The starting design is a 70-residue minibinder that lays two helices and its terminal loops against a thioredoxin from Cyanobacteriota. All structures and binding outcomes here are computed predictions, not measurements.

Target: MSASTFPQGRPAFEQLKSDSNKLILVEVSAPHCSSCDTLRPILHQLATEQNGNFDLVEIDMTEEPDLAIDLGIRSVPTVVLFKDGQLLEKIVGLKPKKLYIETIQKWVR

Starting design: NRHFKFTPRQAREFRRVWRESKREFAREAARRRRAGDPGFHEHRDYGKMVRRFFREMRERGVIPPDFRIN

The predicted pose of the binder on its target:
Amino acid sequence: MSASTFPQGRPAFEQLKSDSNKLILVEVSAPHCSSCDTLRPILHQLATEQNGNFDLVEIDMTEEPDLAIDLGIRSVPTVVLFKDGQLLEKIVGLKPKKLYIETIQKWVR
Amino acid sequence: NRHFKFTPRQAREFRRVWRESKREFAREAARRRRAGDPGFHEHRDYGKMVRRFFREMRERGVIPPDFRIN
Repeated sequence: MSASTFPQGRPAFEQLKSDSNKLILVEVSAPHCSSCDTLRPILHQLATEQNGNFDLVEIDMTEEPDLAIDLGIRSVPTVVLFKDGQLLEKIVGLKPKKLYIETIQKWVR
Repeated sequence: NRHFKFTPRQAREFRRVWRESKREFAREAARRRRAGDPGFHEHRDYGKMVRRFFREMRERGVIPPDFRIN
């Protein structure tokens, strides 16, 4: 079993929000979601490559539906960008890695 | 551009049905493993349960009808 090194769930998301003004990428997923499974290693790689530019947190909406309502989720996978207590934008669906890179760069500056 | 609202009542129903779906699957999985059912594939069949759960949630109006798992 591959151990995830990235924070998971609402407590981790709330802790990141309260502790930092850094960009947060929230990956919202559900079980048996093939696009979610494809996206997860991409985001893990980006978090490693861009160490320090953003924090990644993973949310399973079947286990945390209240958080999905807070973030306005209408499909999975969805990546929500959050900074300074504000939702900046959502990337709906599986997109090319380049789009995630460009979007992160927009908000890190 | 429709705003989705997931009311507290809908969230409670979502959780309740999800919990029951998982329990039912666990019971069925245990039963079929004991029987040695060659048609039972736990990962594939779990996926069928998840898709059925989301279909039911859409049909009941608990989540939007266009909510997608991709």

On the binder's first helix, F14 and W18 cover a patch formed by target P31, M61, T62 and P65, while R15 and K22 form salt bridges with target D66 and E63, respectively. Binder F6, in the preceding loop, rests on target P65 and I69. The second helix sets V50 and R51 beside target H32, and F54 against target A30, M61 and T62. The binder's tail anchors F67 between target M61 and I73 to S75, rests its own I69 on target C33 and V76, and pairs its backbone with that of target S34, S35 and V76. Each candidate is made from the current lead and compared with it, beginning with this design.

The predicted grip of the G47Y variant on the target loosens. Binder G47, on the second helix, only grazes target H32. A tyrosine may crowd that spot, but the candidate has no reliable modelled pose to confirm this.

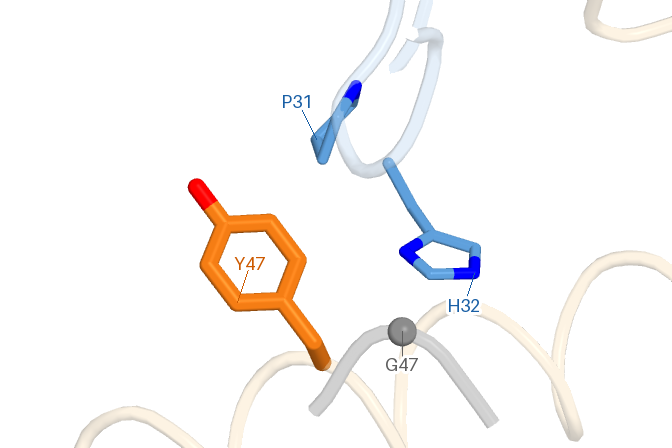
G47Y near target P31 and H32, with the old side chain in gray, the new one in orange and target residues in blue. Dashes in these pictures mark polar contacts in a single prediction; the discussion ignores those that don't recur across predictions.

N70T is expected to leave the binder attached about as tightly. At the end of the tail, threonine keeps the backbone pairing with target S34, S35 and V76 and adds hydrogen bonds to the serines. These bring no evident benefit, and the change is not kept.

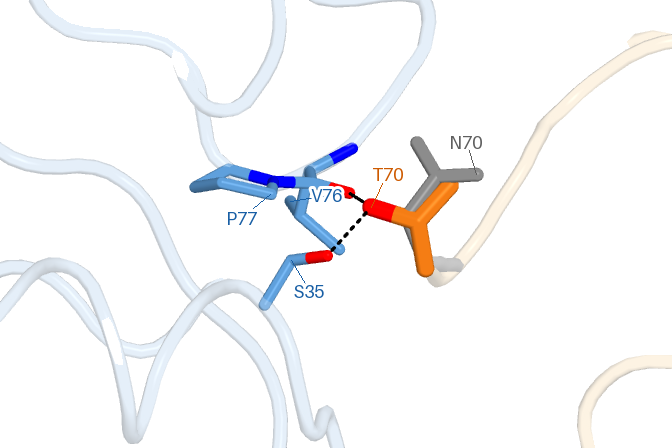
N70T beside target S35, V76 and P77.

Under F14N/I69F, predicted binding is far worse, and no dependable pose emerges. Asparagine removes the ring that covers target M61, T62 and P65, while phenylalanine adds bulk where the binder's isoleucine meets target C33 and V76. Lost packing, crowding or both could be responsible.

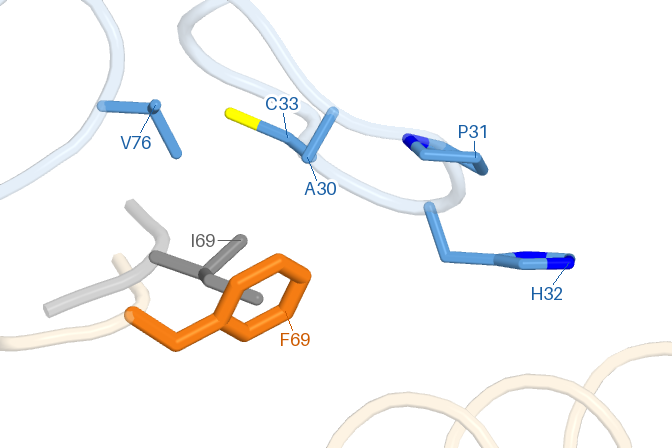
The binder's I69F change near target P31, H32, C33 and V76.

With Y46E, the binder is predicted to hold the target more firmly. The tyrosine on the second helix only brushes target P31, whereas glutamate lies against target H32 and hydrogen-bonds to it. A carboxylate is a good acceptor for a histidine ring NH, which plausibly explains the gain. This candidate becomes the current lead.

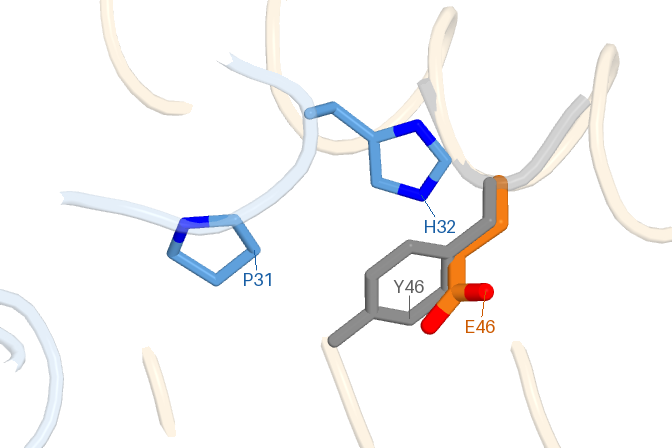
Y46E beside target P31 and H32.

Introducing N1I/N70Q leaves computed binding essentially intact. The binder's first residue loses a backbone hydrogen bond to target R74, while Q70 preserves the backbone pairing with target S34, S35 and V76, which does not call for a particular side chain. Neither change is carried forward.

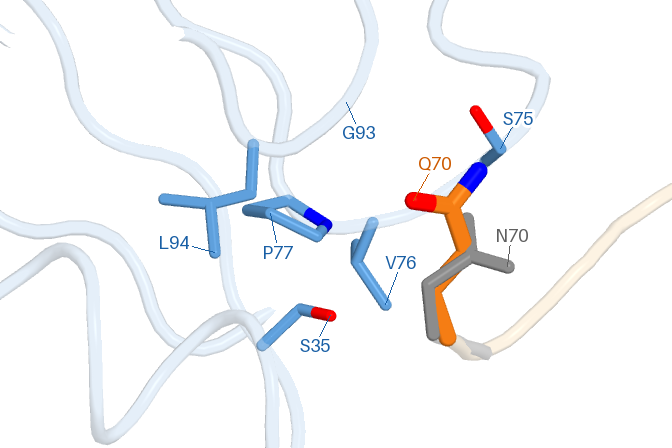
N70Q with target S35, S75, V76 and P77.

The modelled grip of the E46Y/G47R variant loosens greatly. The pair removes the glutamate that bonds to target H32 and puts a long, positive side chain in place of the neighboring glycine. Either could disturb the fit around the histidine, though there is no trustworthy pose to show how.

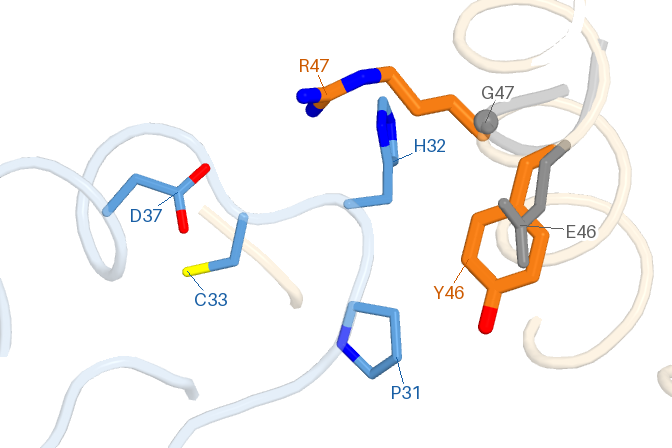
E46Y/G47R near target P31, H32, C33 and D37.

A11R, by prediction, leaves the binder holding on about as tightly. On the first helix, alanine sits against target P65, D66 and I69, while arginine touches target D66 and forms salt bridges with it and target D70. The charge pairs may merely offset the lost packing, and the lead keeps alanine.

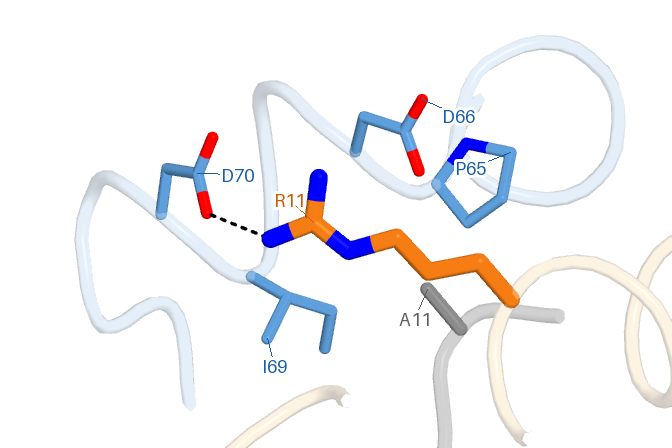
A11R facing target P65, D66, I69 and D70.

Under F67W, modelled binding is largely unaffected. Tryptophan occupies the same site as the tail's phenylalanine, against target M61, I73, R74 and S75, and also reaches target V76. The site appears to accept a larger ring without rewarding it, so F67 stays.

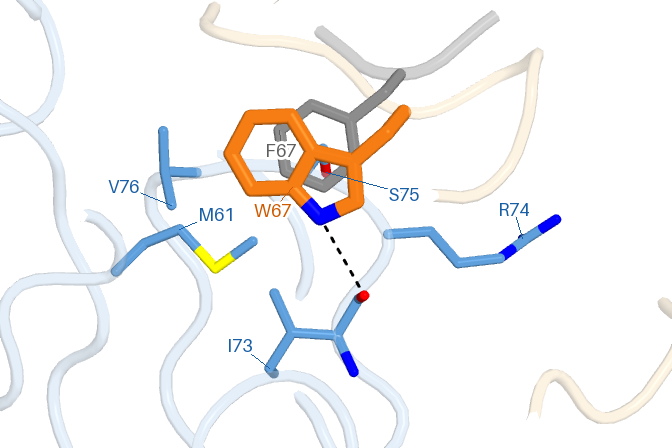
F67W against target M61 and I73 to V76.

With G47Y/N70Q, the binder is expected to hold the target far less firmly. Binder Y47 now leans on target H32, and Q70 keeps its backbone pairing while touching target P77, so these contacts do not explain the loss. Suspicion falls on the tyrosine, since G47Y is unfavorable alone and N70Q is tolerated alongside N1I.

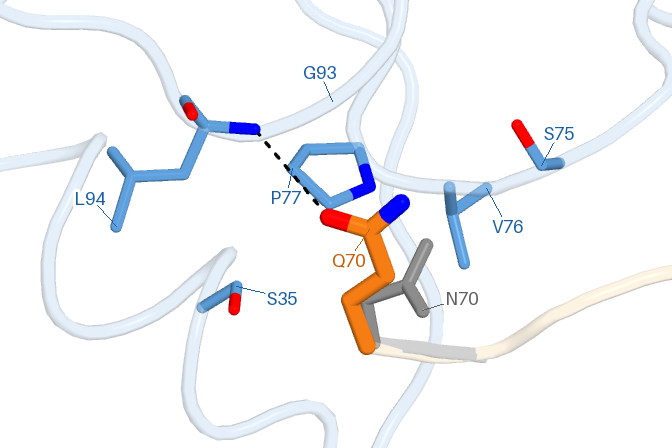
N70Q near target S35, V76, P77 and L94.

Introducing E46L lowers predicted binding. Leucine is roughly the size of glutamate, but its side chain cannot hydrogen-bond and finds no lasting contact with the target. Binder H43 bonds to target H32 instead, apparently without making up the difference.

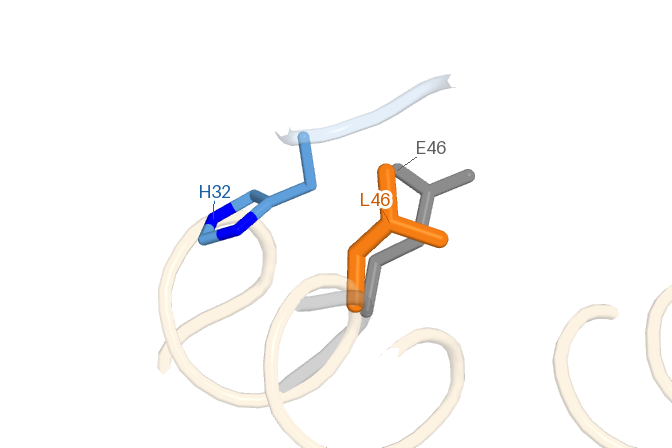
E46L beside target H32.

The computed grip of the N70Y variant neither tightens nor loosens appreciably. Tyrosine gives up the bonds to target S34 and S35, lies against target S75 and retains the backbone pairing with target V76. That pairing survives every substitution tried here and may be what matters most. The lead keeps N70.

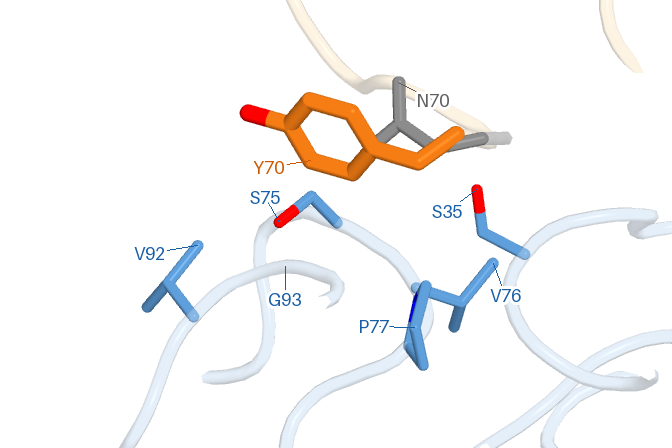
N70Y with target S35, S75, V76 and P77.

F6L is predicted to leave the binder attached more tightly. Leucine keeps this loop's contacts with target P65 and I69 but drops target A68. Elsewhere, binder F54 regains target M61, binder P64 meets target I69, and binder R68 pairs its backbone with target R74. The smaller side chain may let the whole binder settle better. The current lead now carries F6L/Y46E.

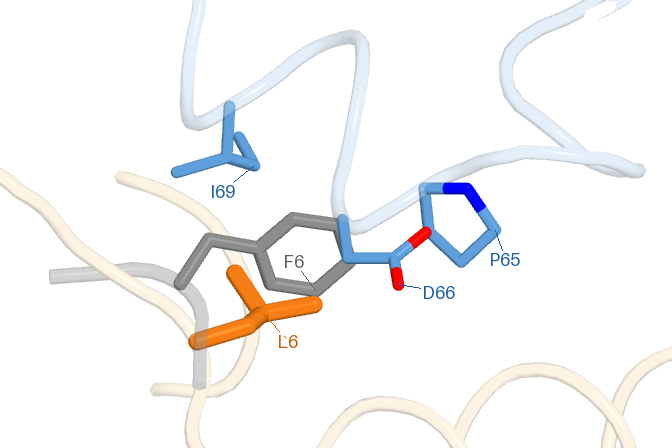
F6L near target P65, D66 and I69, with the old binder laid onto the new pose.

Under A35E, expected binding is about the same. The position lies on the first helix, where neither alanine nor glutamate keeps in touch with the target, so the added charge presumably has no partner. The change is set aside.

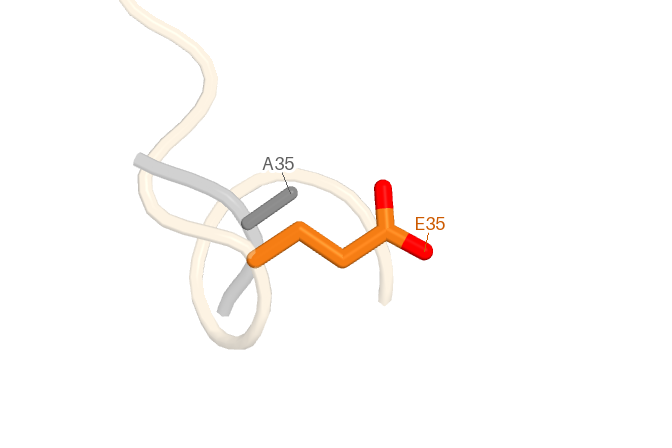
A35E, with no target residue close enough to be drawn.

With E46L, now made in the lead containing L6, the modelled binder holds the target less firmly. Leucine only skims target H32, where glutamate both packs and hydrogen-bonds. A loss in both backgrounds strengthens the inference that this polar contact matters.

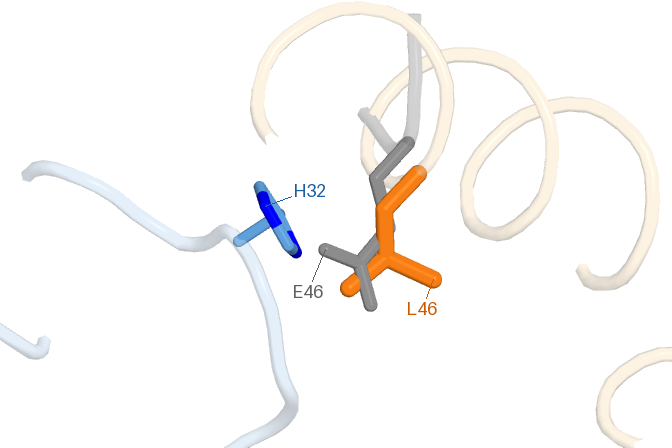
E46L next to target H32.

Introducing P64W lowers computed binding. Proline, in the binder's tail, sits on target I69 and R74, while tryptophan lies on target G72 and R74. Other contacts appear, but binder F14 loses target M61. The large ring may displace central packing, or the loop may miss the rigidity of proline.

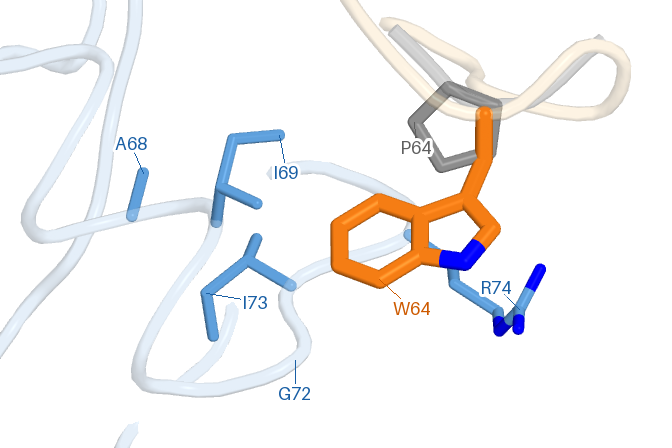
P64W near target I69, G72, I73 and R74.

The predicted grip of the R2N/L6M variant tightens. Flexible methionine keeps leucine's contacts with target P65 and I69 and extends to target D66. Asparagine makes no lasting contact, but it replaces an arginine that skirts target R74 and so may relieve repulsion between like charges. Neither change is tested alone, so the credit cannot be divided. Both pass into the current lead.

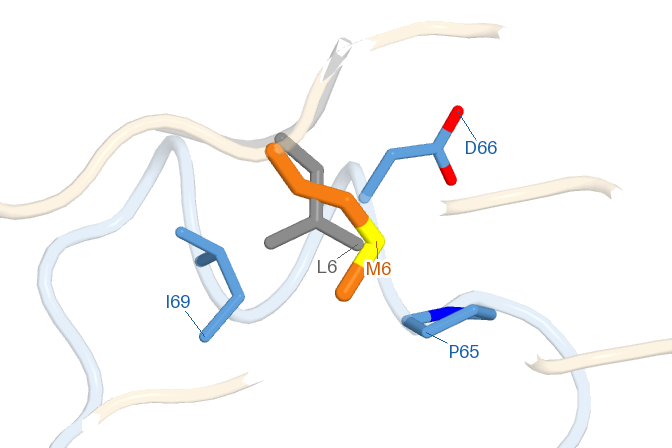
L6M against target P65, D66 and I69.

R15A is computed to leave the binder holding on about as tightly. Alanine surrenders salt bridges with target E64 and D66, a hydrogen bond to the backbone of target E63 and packing against target P65, while binder W18 gains a hydrogen bond to target E63. Surface salt bridges compete with water, which may be why so much can go at so little cost. The lead retains R15.

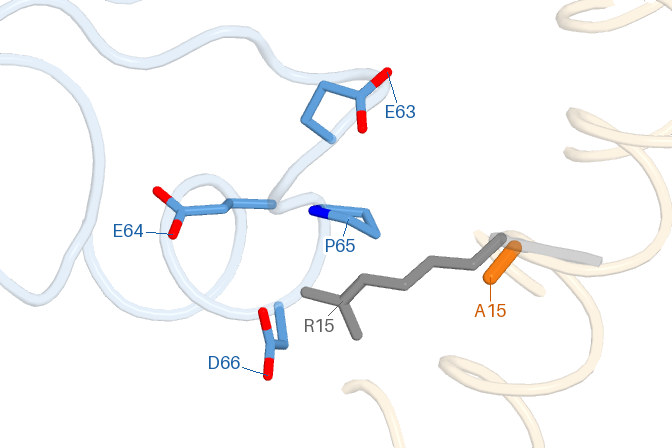
R15A facing target E63, E64, P65 and D66.

Under K5L/G47Y, predicted binding is worse. Binder position 5 hardly reaches target I69 as either lysine or leucine. Binder Y47 presses on target H32, and binder R51 gains a bond to that histidine's backbone, so the contacts alone do not account for the decline. Tyrosine is the likelier cause, since every candidate that enlarges G47 falls behind its lead.

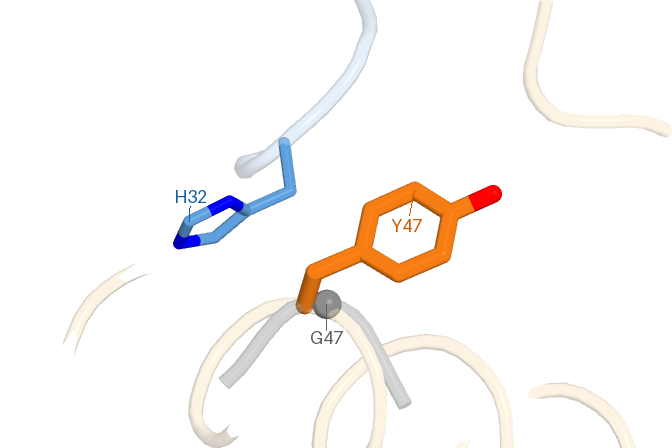
G47Y beside target H32.

The best design overall carries R2N/F6M/Y46E. It has a confidently modelled interface and is predicted to bind far better than the starting design.

Final design: NNHFKMTPRQAREFRRVWRESKREFAREAARRRRAGDPGFHEHRDEGKMVRRFFREMRERGVIPPDFRIN

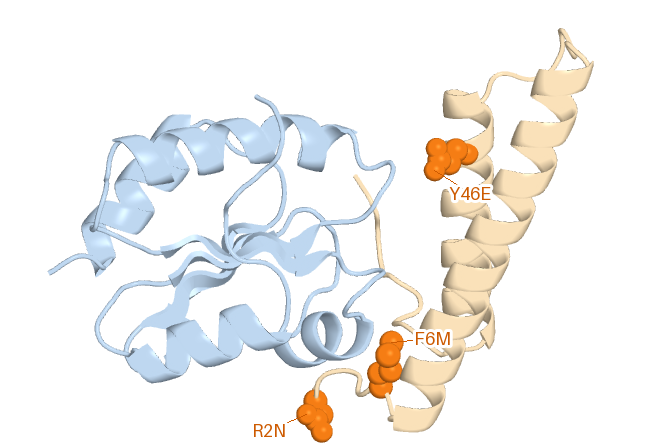
The final complex, with the target in pale blue, the binder in pale orange and the side chains that differ from the start as orange spheres.

Against this target, the predictions favor a hydrophobic center with a specific polar contact beside it. Binder F14, W18, F54 and F67 cover the surface around target P31, M61, T62 and P65, although their separate contributions are not isolated, and tryptophan serves about as well at binder position 67. Binder position 6, facing target P65 and I69, prefers a nonaromatic hydrophobic side chain: leucine improves on phenylalanine, and methionine together with R2N does better still. At target H32, the predictions favor glutamate at binder position 46 over tyrosine or leucine, with glycine next to it at 47. In the tail, the favored design keeps P64, rests its I69 on target C33 and V76, and pairs the backbone of residues 68 and 70 with target V76, while the side chain at 70 can vary.

The changes to avoid are bulk at binder position 47, loss of E46, tryptophan at 64 and the combination F14N/I69F. Salt bridges from binder positions 11 and 15 to the target's acidic patch make little predicted difference, and added contacts alone are a poor guide to tighter predicted binding.